Changing a minibinder against a Thermoprotei homing endonuclease

The target was a homing endonuclease LAGLIDADG domain-containing protein from Thermoprotei, possibly just one domain of it.

Target sequence: MSSKDLGRPSPNGNFVLILDKSVRDKLLRLYGGRVLLEDYGNSLIVKTKSRRIAIEIVRKFQKYLKP

Starting minibinder: MSAKEYLKIALLRAYAYGFITKEELRDAMRAAYGDDPSDETLSPEALADLNAERIARFARRTGDRAYAERSLRELVRYFPPELRERILRRFRAA

Computed backbone of the complex, before any changes:
Amino acid sequence: MSSKDLGRPSPNGNFVLILDKSVRDKLLRLYGGRVLLEDYGNSLIVKTKSRRIAIEIVRKFQKYLKP
Amino acid sequence: MSAKEYLKIALLRAYAYGFITKEELRDAMRAAYGDDPSDETLSPEALADLNAERIARFARRTGDRAYAERSLRELVRYFPPELRERILRRFRAA
């Protein structure tokens, strides 16, 4: 179910995920520069060009994932 | 998740997707939620209309309406099903 919620990439080729802000440091430790992060309020905008990384994030961080 | 919450996340997606600027995101959040983004100030239908109108405005500004409509069709997947056709109709009418 959650991996099916991964949308198509943006026109620039980025998969976009919106997560809870609290996972920011863990995402940086796991993926480093392979993800781009931007905070907005209580939400974290996550971009990556890798479909595999995006799917992995959806699976591992499902509890923190916003639709 | 409530329709209001879906529409808040949809605004963030529109920003991340490049349809609206950060300033437009802030203005839309304020219009939808007042001073506190968690407070309700507009109905879910009004928030859906706001999203459609902002994306249509971006399309008019850039002159690339086909790109904006294609991208909106991807984004409506994150909206409650009962609002999806409303959003598309509003975009096309704008």

All structures and binding effects here were computed, and would need experiments to confirm them.

The first step took the starting design as the template, the best design so far, and changed Leu25 to Arg, Arg26 to Lys and Tyr67 to Phe. Leu25 had rested against the target's Tyr40, Arg26 had grazed it, and Tyr67 had lain on the target's Pro11. Predicted binding dropped, and the template was kept. No reliable bound structure emerged. Putting a charge in place of leucine beside an aromatic ring may have been costly, but the changes were not tested separately.

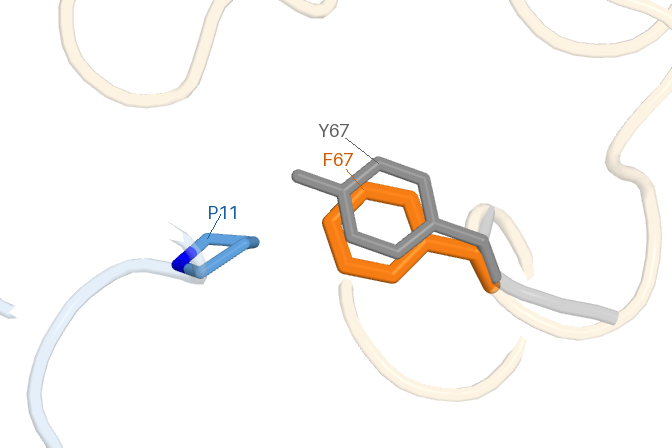
Tyr67 to Phe near the target's Pro11, overlaid on the template's pose, with old side chains gray, new ones orange and target residues blue. Dashes in these pictures mark polar contacts in a single prediction; a bond that most other predictions lack is treated as absent in the text.

The next step changed Met1 to Phe, Ala16 to Tyr and Leu25 to Thr. Met1 had touched the target's Pro67 and Leu25 its Tyr40, while Ala16 had sat against its Val16 and made a backbone hydrogen bond to its Lys47. This binder was predicted to engage the target far less tightly than the template, which stayed. Its placement was uncertain, but a tyrosine ring plausibly did not fit where a methyl group had been.

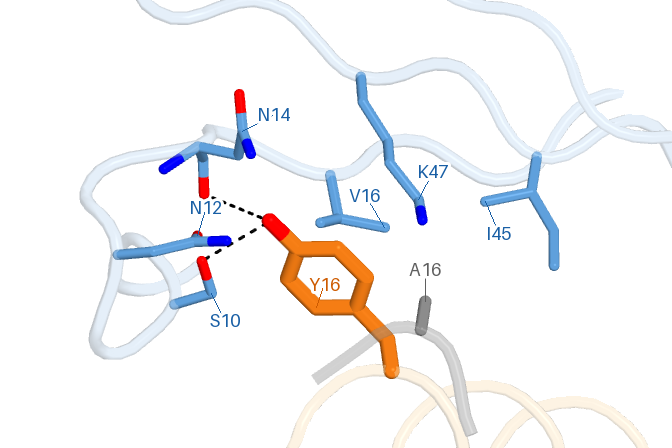
Ala16 to Tyr, with the target's Val16, Ile45 and Lys47.

The binder's Lys8, which had no steady target contact, was then changed to Arg alone. If this change were made, binding would probably be about the same, so it was not adopted. The arginine hydrogen-bonded to the target's Ser43 but also lay near its positively charged Lys66, and the two effects may have cancelled.

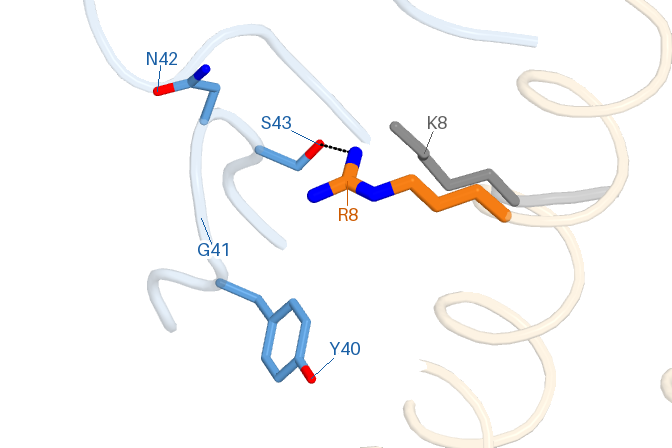
The binder's Lys8 to Arg, with the target's Tyr40, Gly41, Asn42 and Ser43.

Ala16 to Tyr was tried again, now with Tyr17 to Lys and Lys22 to Trp. Ala16 had touched the target's Val16, Tyr17 had leaned on its Ser10, and Lys22 had formed a salt bridge with its Glu38. Modelled binding fell sharply, leaving the template in place. No dependable pose was found. Besides the possible crowding at position 16, tryptophan could not have replaced the charge pair.

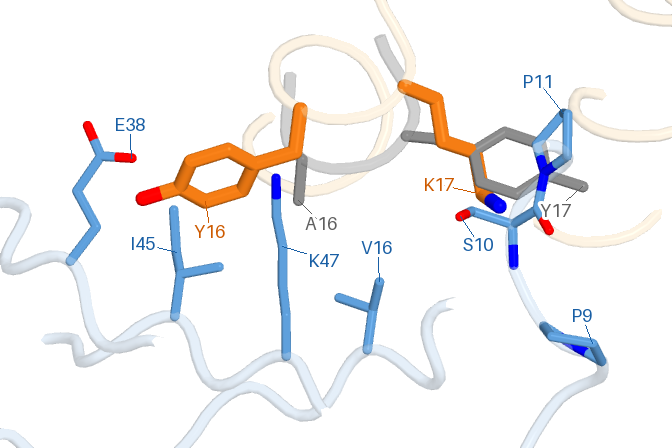
Ala16 to Tyr and Tyr17 to Lys, overlaid on the template's pose, near the target's Ser10, Pro11 and Val16.

Another step changed Tyr6 to Arg, Ala16 to Val and Tyr17 to Trp, where the old residues had touched the target's Pro67, Val16 and Ser10 respectively. The resulting binder was expected to hold the target much less tightly and was set aside. It could not be placed with confidence. Even valine, which branches close to the backbone, may have been too bulky at position 16, though the other changes could also have been responsible.

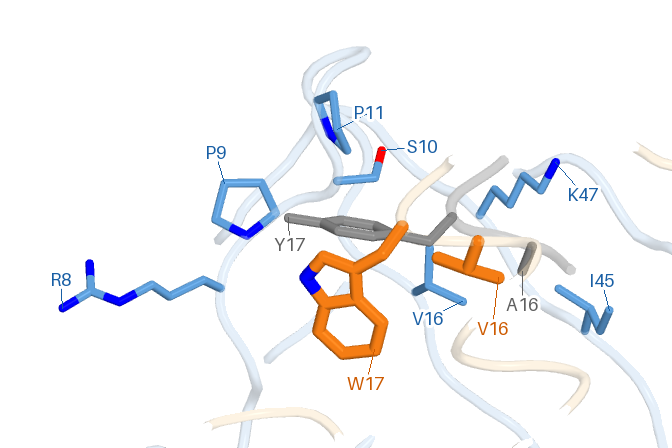
Ala16 to Val and Tyr17 to Trp, with the target's Pro9, Ser10, Pro11 and Val16.

Ala16 to Gln was paired with Glu74 to Ile. Ala16 had nestled against the target's Val16, and Glu74 had lain along the target's Arg8 in a salt bridge. With these changes, binding would probably be badly compromised, so the template stood. Again there was no trustworthy pose. Isoleucine removed an acidic partner for the arginine, and every larger residue tried at position 16 had accompanied a steep predicted loss, suggesting little room there.

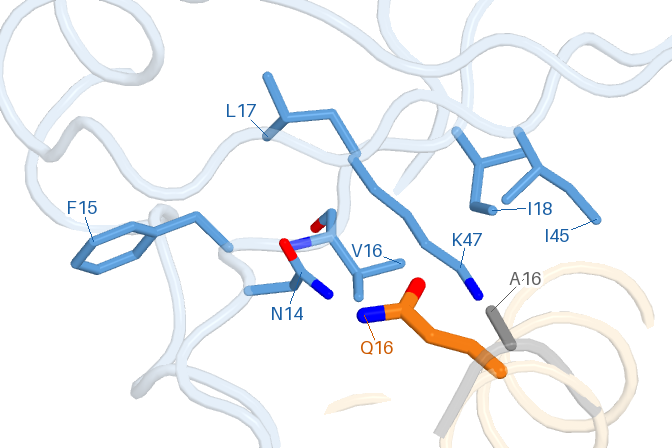
Ala16 to Gln, overlaid on the template's pose, with the target's Val16, Ile18, Ile45 and Lys47.

Next came Met1 to Thr, Tyr17 to Phe and Leu25 to Ala, at positions that had contacted the target's Pro67, Ser10 and Tyr40 respectively. Binding dropped in the model, and the template was retained. The bound arrangement was unresolved. Each change trimmed a contacting side chain, and arginine, threonine and alanine might all have covered the target's Tyr40 less well than leucine.

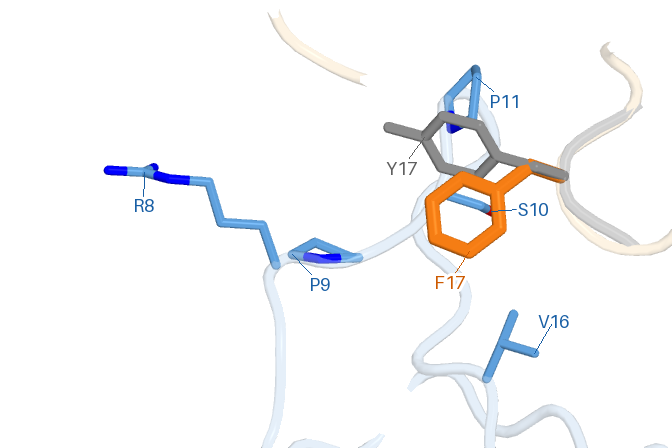
Tyr17 to Phe, with the target's Arg8, Pro9, Ser10, Pro11 and Val16.

The binder's Lys8 to Arg returned alongside Ala52 to Gly and Glu74 to Asp. Of the old residues, only Glu74 had made steady contact, pairing with the target's Arg8. This binder was predicted to engage the target more tightly and became the template. Asp74 kept the packing and salt bridge, while the binder's Arg8 and Gly52 made no steady contact. Elsewhere, Tyr17 reached the target's Pro9 and Tyr78 its Asp5. The shorter acid may have let these surfaces settle closer, though its effect was not isolated.

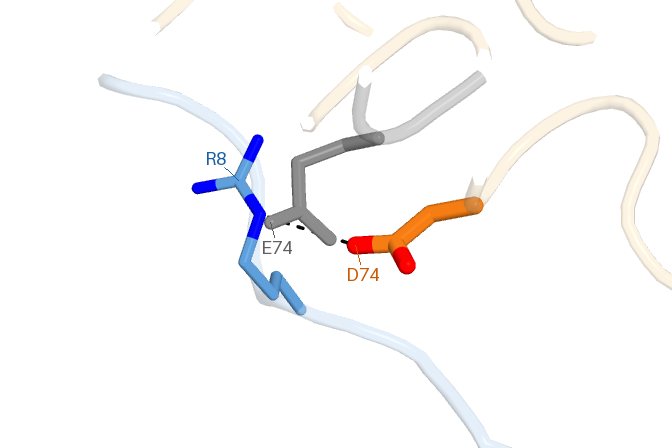
Glu74 to Asp, with the target's Arg8.

The following step changed Leu12 to His and Arg13 to Tyr. Leu12 had packed against the target's Ile18 and Tyr40. Arg13 had also touched Ile18, while hydrogen-bonding to the backbone of the target's Lys66 and Pro67. If both were made, binding would probably be severely weakened, and they were dropped. No convincing complex formed. Histidine likely suited the nonpolar patch poorly, and tyrosine lacked arginine's ability to donate several hydrogen bonds at once.

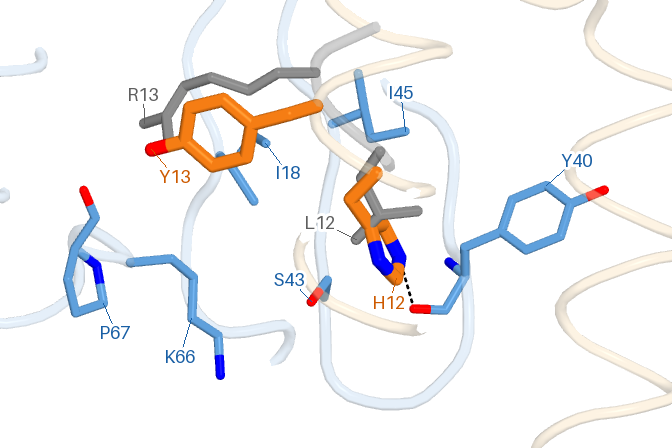
Leu12 to His and Arg13 to Tyr, with the target's Ile18, Tyr40, Lys66 and Pro67.

Ala10 to Leu and Thr62 to Ile were tried at positions with no steady target contact. Predicted binding rose, and both entered the template. Neither new residue contacted the target steadily, and Asp74 even lost its salt bridge to the target's Arg8. The contacts did not explain the gain, although larger nonpolar side chains might have firmed up the binder's own fold.

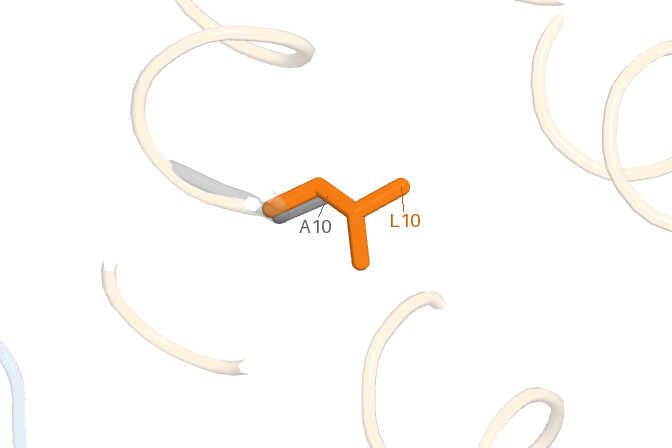
Ala10 to Leu, with no target residue close enough to draw.

Ala3 to Ile was then combined with Tyr67 to Glu. Ala3 had made no steady contact, whereas Tyr67 had lain on the target's Pro11. The variant was computed to engage the target about as tightly as the template, which remained. Ile3 stayed out of contact, and Glu67 formed a salt bridge with the target's Arg8. Trading packing on proline for a charge pair may have been an even exchange.

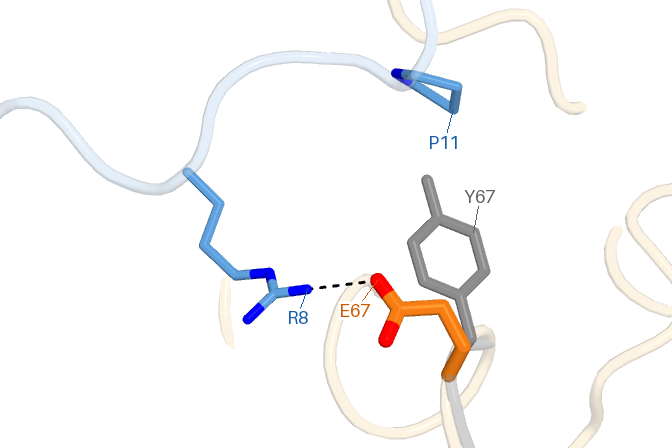
Tyr67 to Glu, with the target's Arg8 and Pro11.

The next step changed Leu50 to Tyr, Gly52 back to Ala and Ile87 to Leu, none of which had been in steady contact with the target. With these changes, binding would probably be improved, and all were carried forward. The new residues also stayed clear of the target, but Ile9 regained packing against its Ile18. Any benefit was presumably indirect, perhaps because alanine favors a helix more than glycine does.

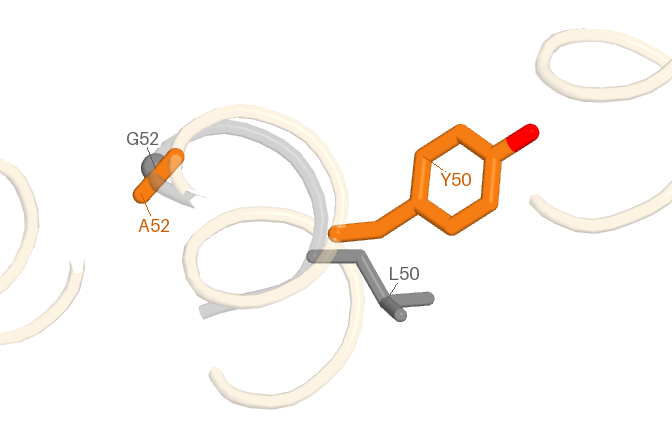
Leu50 to Tyr and Gly52 to Ala, with no target residue close enough to draw.

Tyr15 to Arg, Arg70 to Glu and Tyr78 to His followed. Tyr15 had hydrogen-bonded to the target's Glu38 and packed against both it and Ile45. Arg70 had sat near the like-charged target Arg8, and Tyr78 had brushed the target's Lys4 and Asp5. Modelled binding dropped, so the template was kept. Arg15 formed a salt bridge with the target's Glu38 and Glu70 with its Arg8, while His78 touched its Asp5, Leu12 its Ile45 and Tyr17 its Pro11. However, Lys22 lost its bridge to Glu38. The new charge pairs perhaps could not repay that loss and the removal of Tyr15's ring.

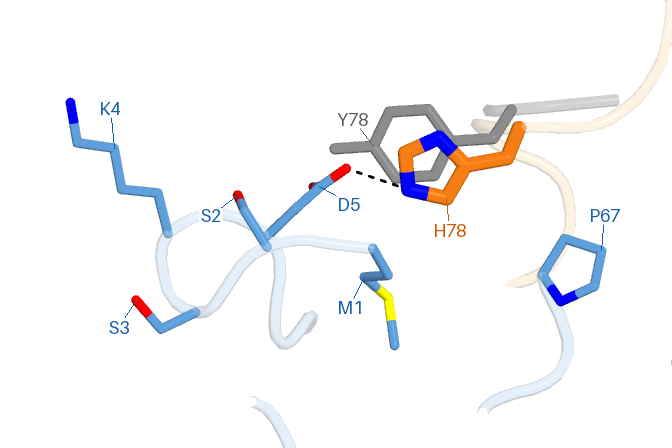
Tyr78 to His, with the target's Lys4, Asp5 and Pro67.

The binder's Arg8 was next changed to Met, with Arg77 to Met and Tyr78 to Asp. In this template, the binder's Arg8 had hydrogen-bonded to the target's Ser43 and Tyr40 backbone, Arg77 had bonded to its Asp5 backbone, and Tyr78 had skimmed its Lys4 and Asp5. The variant was predicted to engage the target far less tightly and was discarded. Its pose was unreliable. Methionine side chains could not donate those hydrogen bonds, and Asp78 may have repelled the target's Asp5.

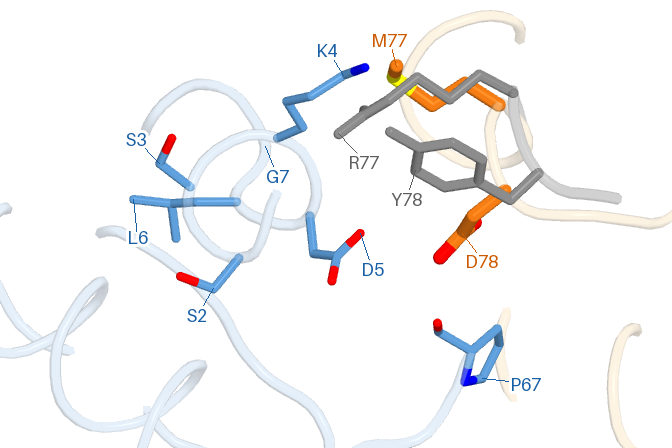
Arg77 to Met and Tyr78 to Asp, with the target's Lys4, Asp5 and Pro67.

Another step changed Ile9 to Lys, Leu12 to Tyr and Arg26 to Phe. Ile9 had packed against the target's Ile18 and Lys66, Leu12 against its Ile18 and Tyr40, and Arg26 had only grazed Tyr40. If these were made, binding would probably suffer greatly, so the template held. No firm pose emerged. Lys9 would have brought a positive charge beside the target's Lys66, and tyrosine, like histidine earlier, may have fitted leucine's niche poorly.

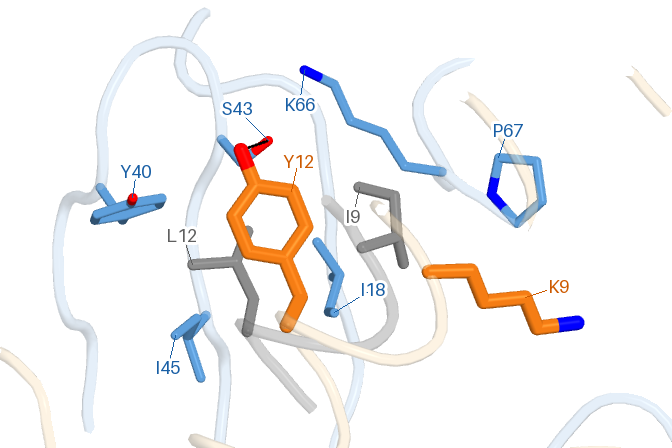
Ile9 to Lys and Leu12 to Tyr, with the target's Ile18, Tyr40 and Lys66.

Ser71 to Leu was tried alone, at a position with no steady target contact. Predicted binding rose sharply, and this became the template. Leu71 packed against the target's Arg8 and Pro11. The binder's Tyr17 and Phe58 also met Pro11 as Tyr67 left it, and Arg70 settled against the target's Arg8. Leucine probably filled a gap that serine had left, completing a nonpolar cluster around the proline ring and the arginine's hydrocarbon stem.

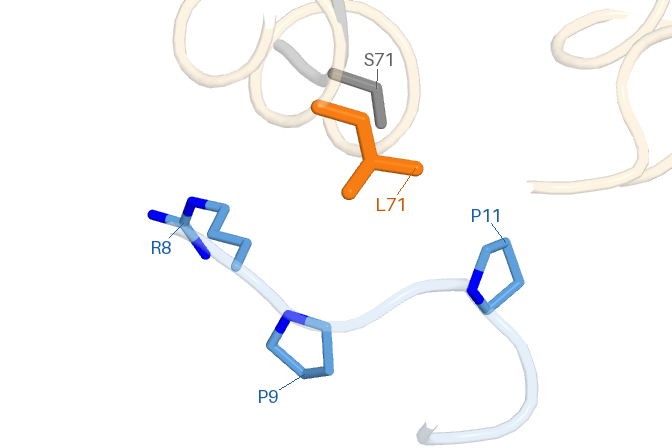
Ser71 to Leu, with the target's Arg8, Pro9 and Pro11.

Tyr6 to Phe was then joined by Asp74 to Ala and Arg77 to His. Tyr6 had touched the target's Pro67. Asp74 had packed against the target's Gly7 and Arg8 and hydrogen-bonded to the latter's backbone, and Arg77 had bonded to the backbone of its Asp5. This binder was expected to engage the target far less tightly, and the template stayed. Phe6 still touched Pro67, but Ala74 and His77 made no steady contact. The pose shifted, pulling Tyr17 and Phe58 off the target's Pro11 and Arg70 off its Arg8. The lost hydrogen bonds had probably helped hold that stretch of the target in place.

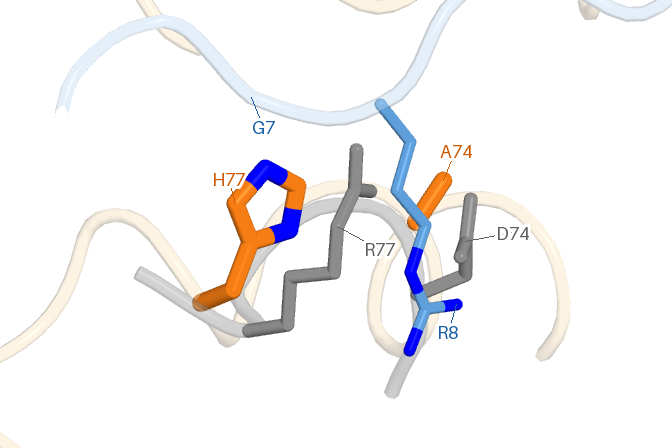
Asp74 to Ala and Arg77 to His near the target's Gly7 and Arg8, with the old binder overlaid on the new pose.

The best design overall was the template made by Ser71 to Leu, which also carried Lys8 to Arg, Ala10 to Leu, Leu50 to Tyr, Thr62 to Ile, Glu74 to Asp and Ile87 to Leu. It was predicted to bind far better than the starting design, with a confidently modelled interface.

Final minibinder: MSAKEYLRILLLRAYAYGFITKEELRDAMRAAYGDDPSDETLSPEALADYNAERIARFARRIGDRAYAERLLRDLVRYFPPELRERLLRRFRAA

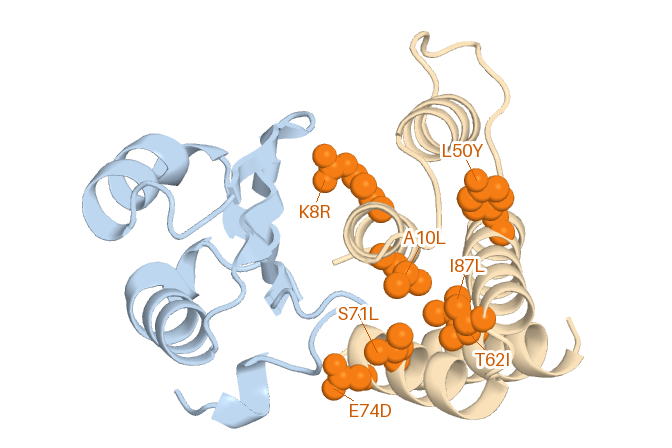
The final complex, with the target pale blue, the binder pale orange and side chains that differ from the start as orange spheres.

The predictions favored a binder whose first helix laid aliphatic Ile9 and Leu12 against the target's Ile18, with Leu12, Leu25 and Met29 covering its Tyr40, and a small Ala16 against its Val16. Around these, Arg13 bonded to the target's backbone, Tyr15 and Lys22 shared its Glu38, and Met1 and Tyr6 rested on its Pro67. On the target's loop from Gly7 to Pro11, the clearest preference was for nonpolar bulk at binder position 71, supported by aromatic Tyr17 and Phe58. Asp74 and Arg77 supplied hydrogen bonds to the backbone in and just before that loop.

Although most changes were tested in groups, the predictions argued against enlarging Ala16, putting charged or polar residues at binder positions 9, 12 and 25, and removing the side chains that bonded to the target's backbone. They favored snug packing over added salt bridges, which brought no predicted gain in the combinations tried.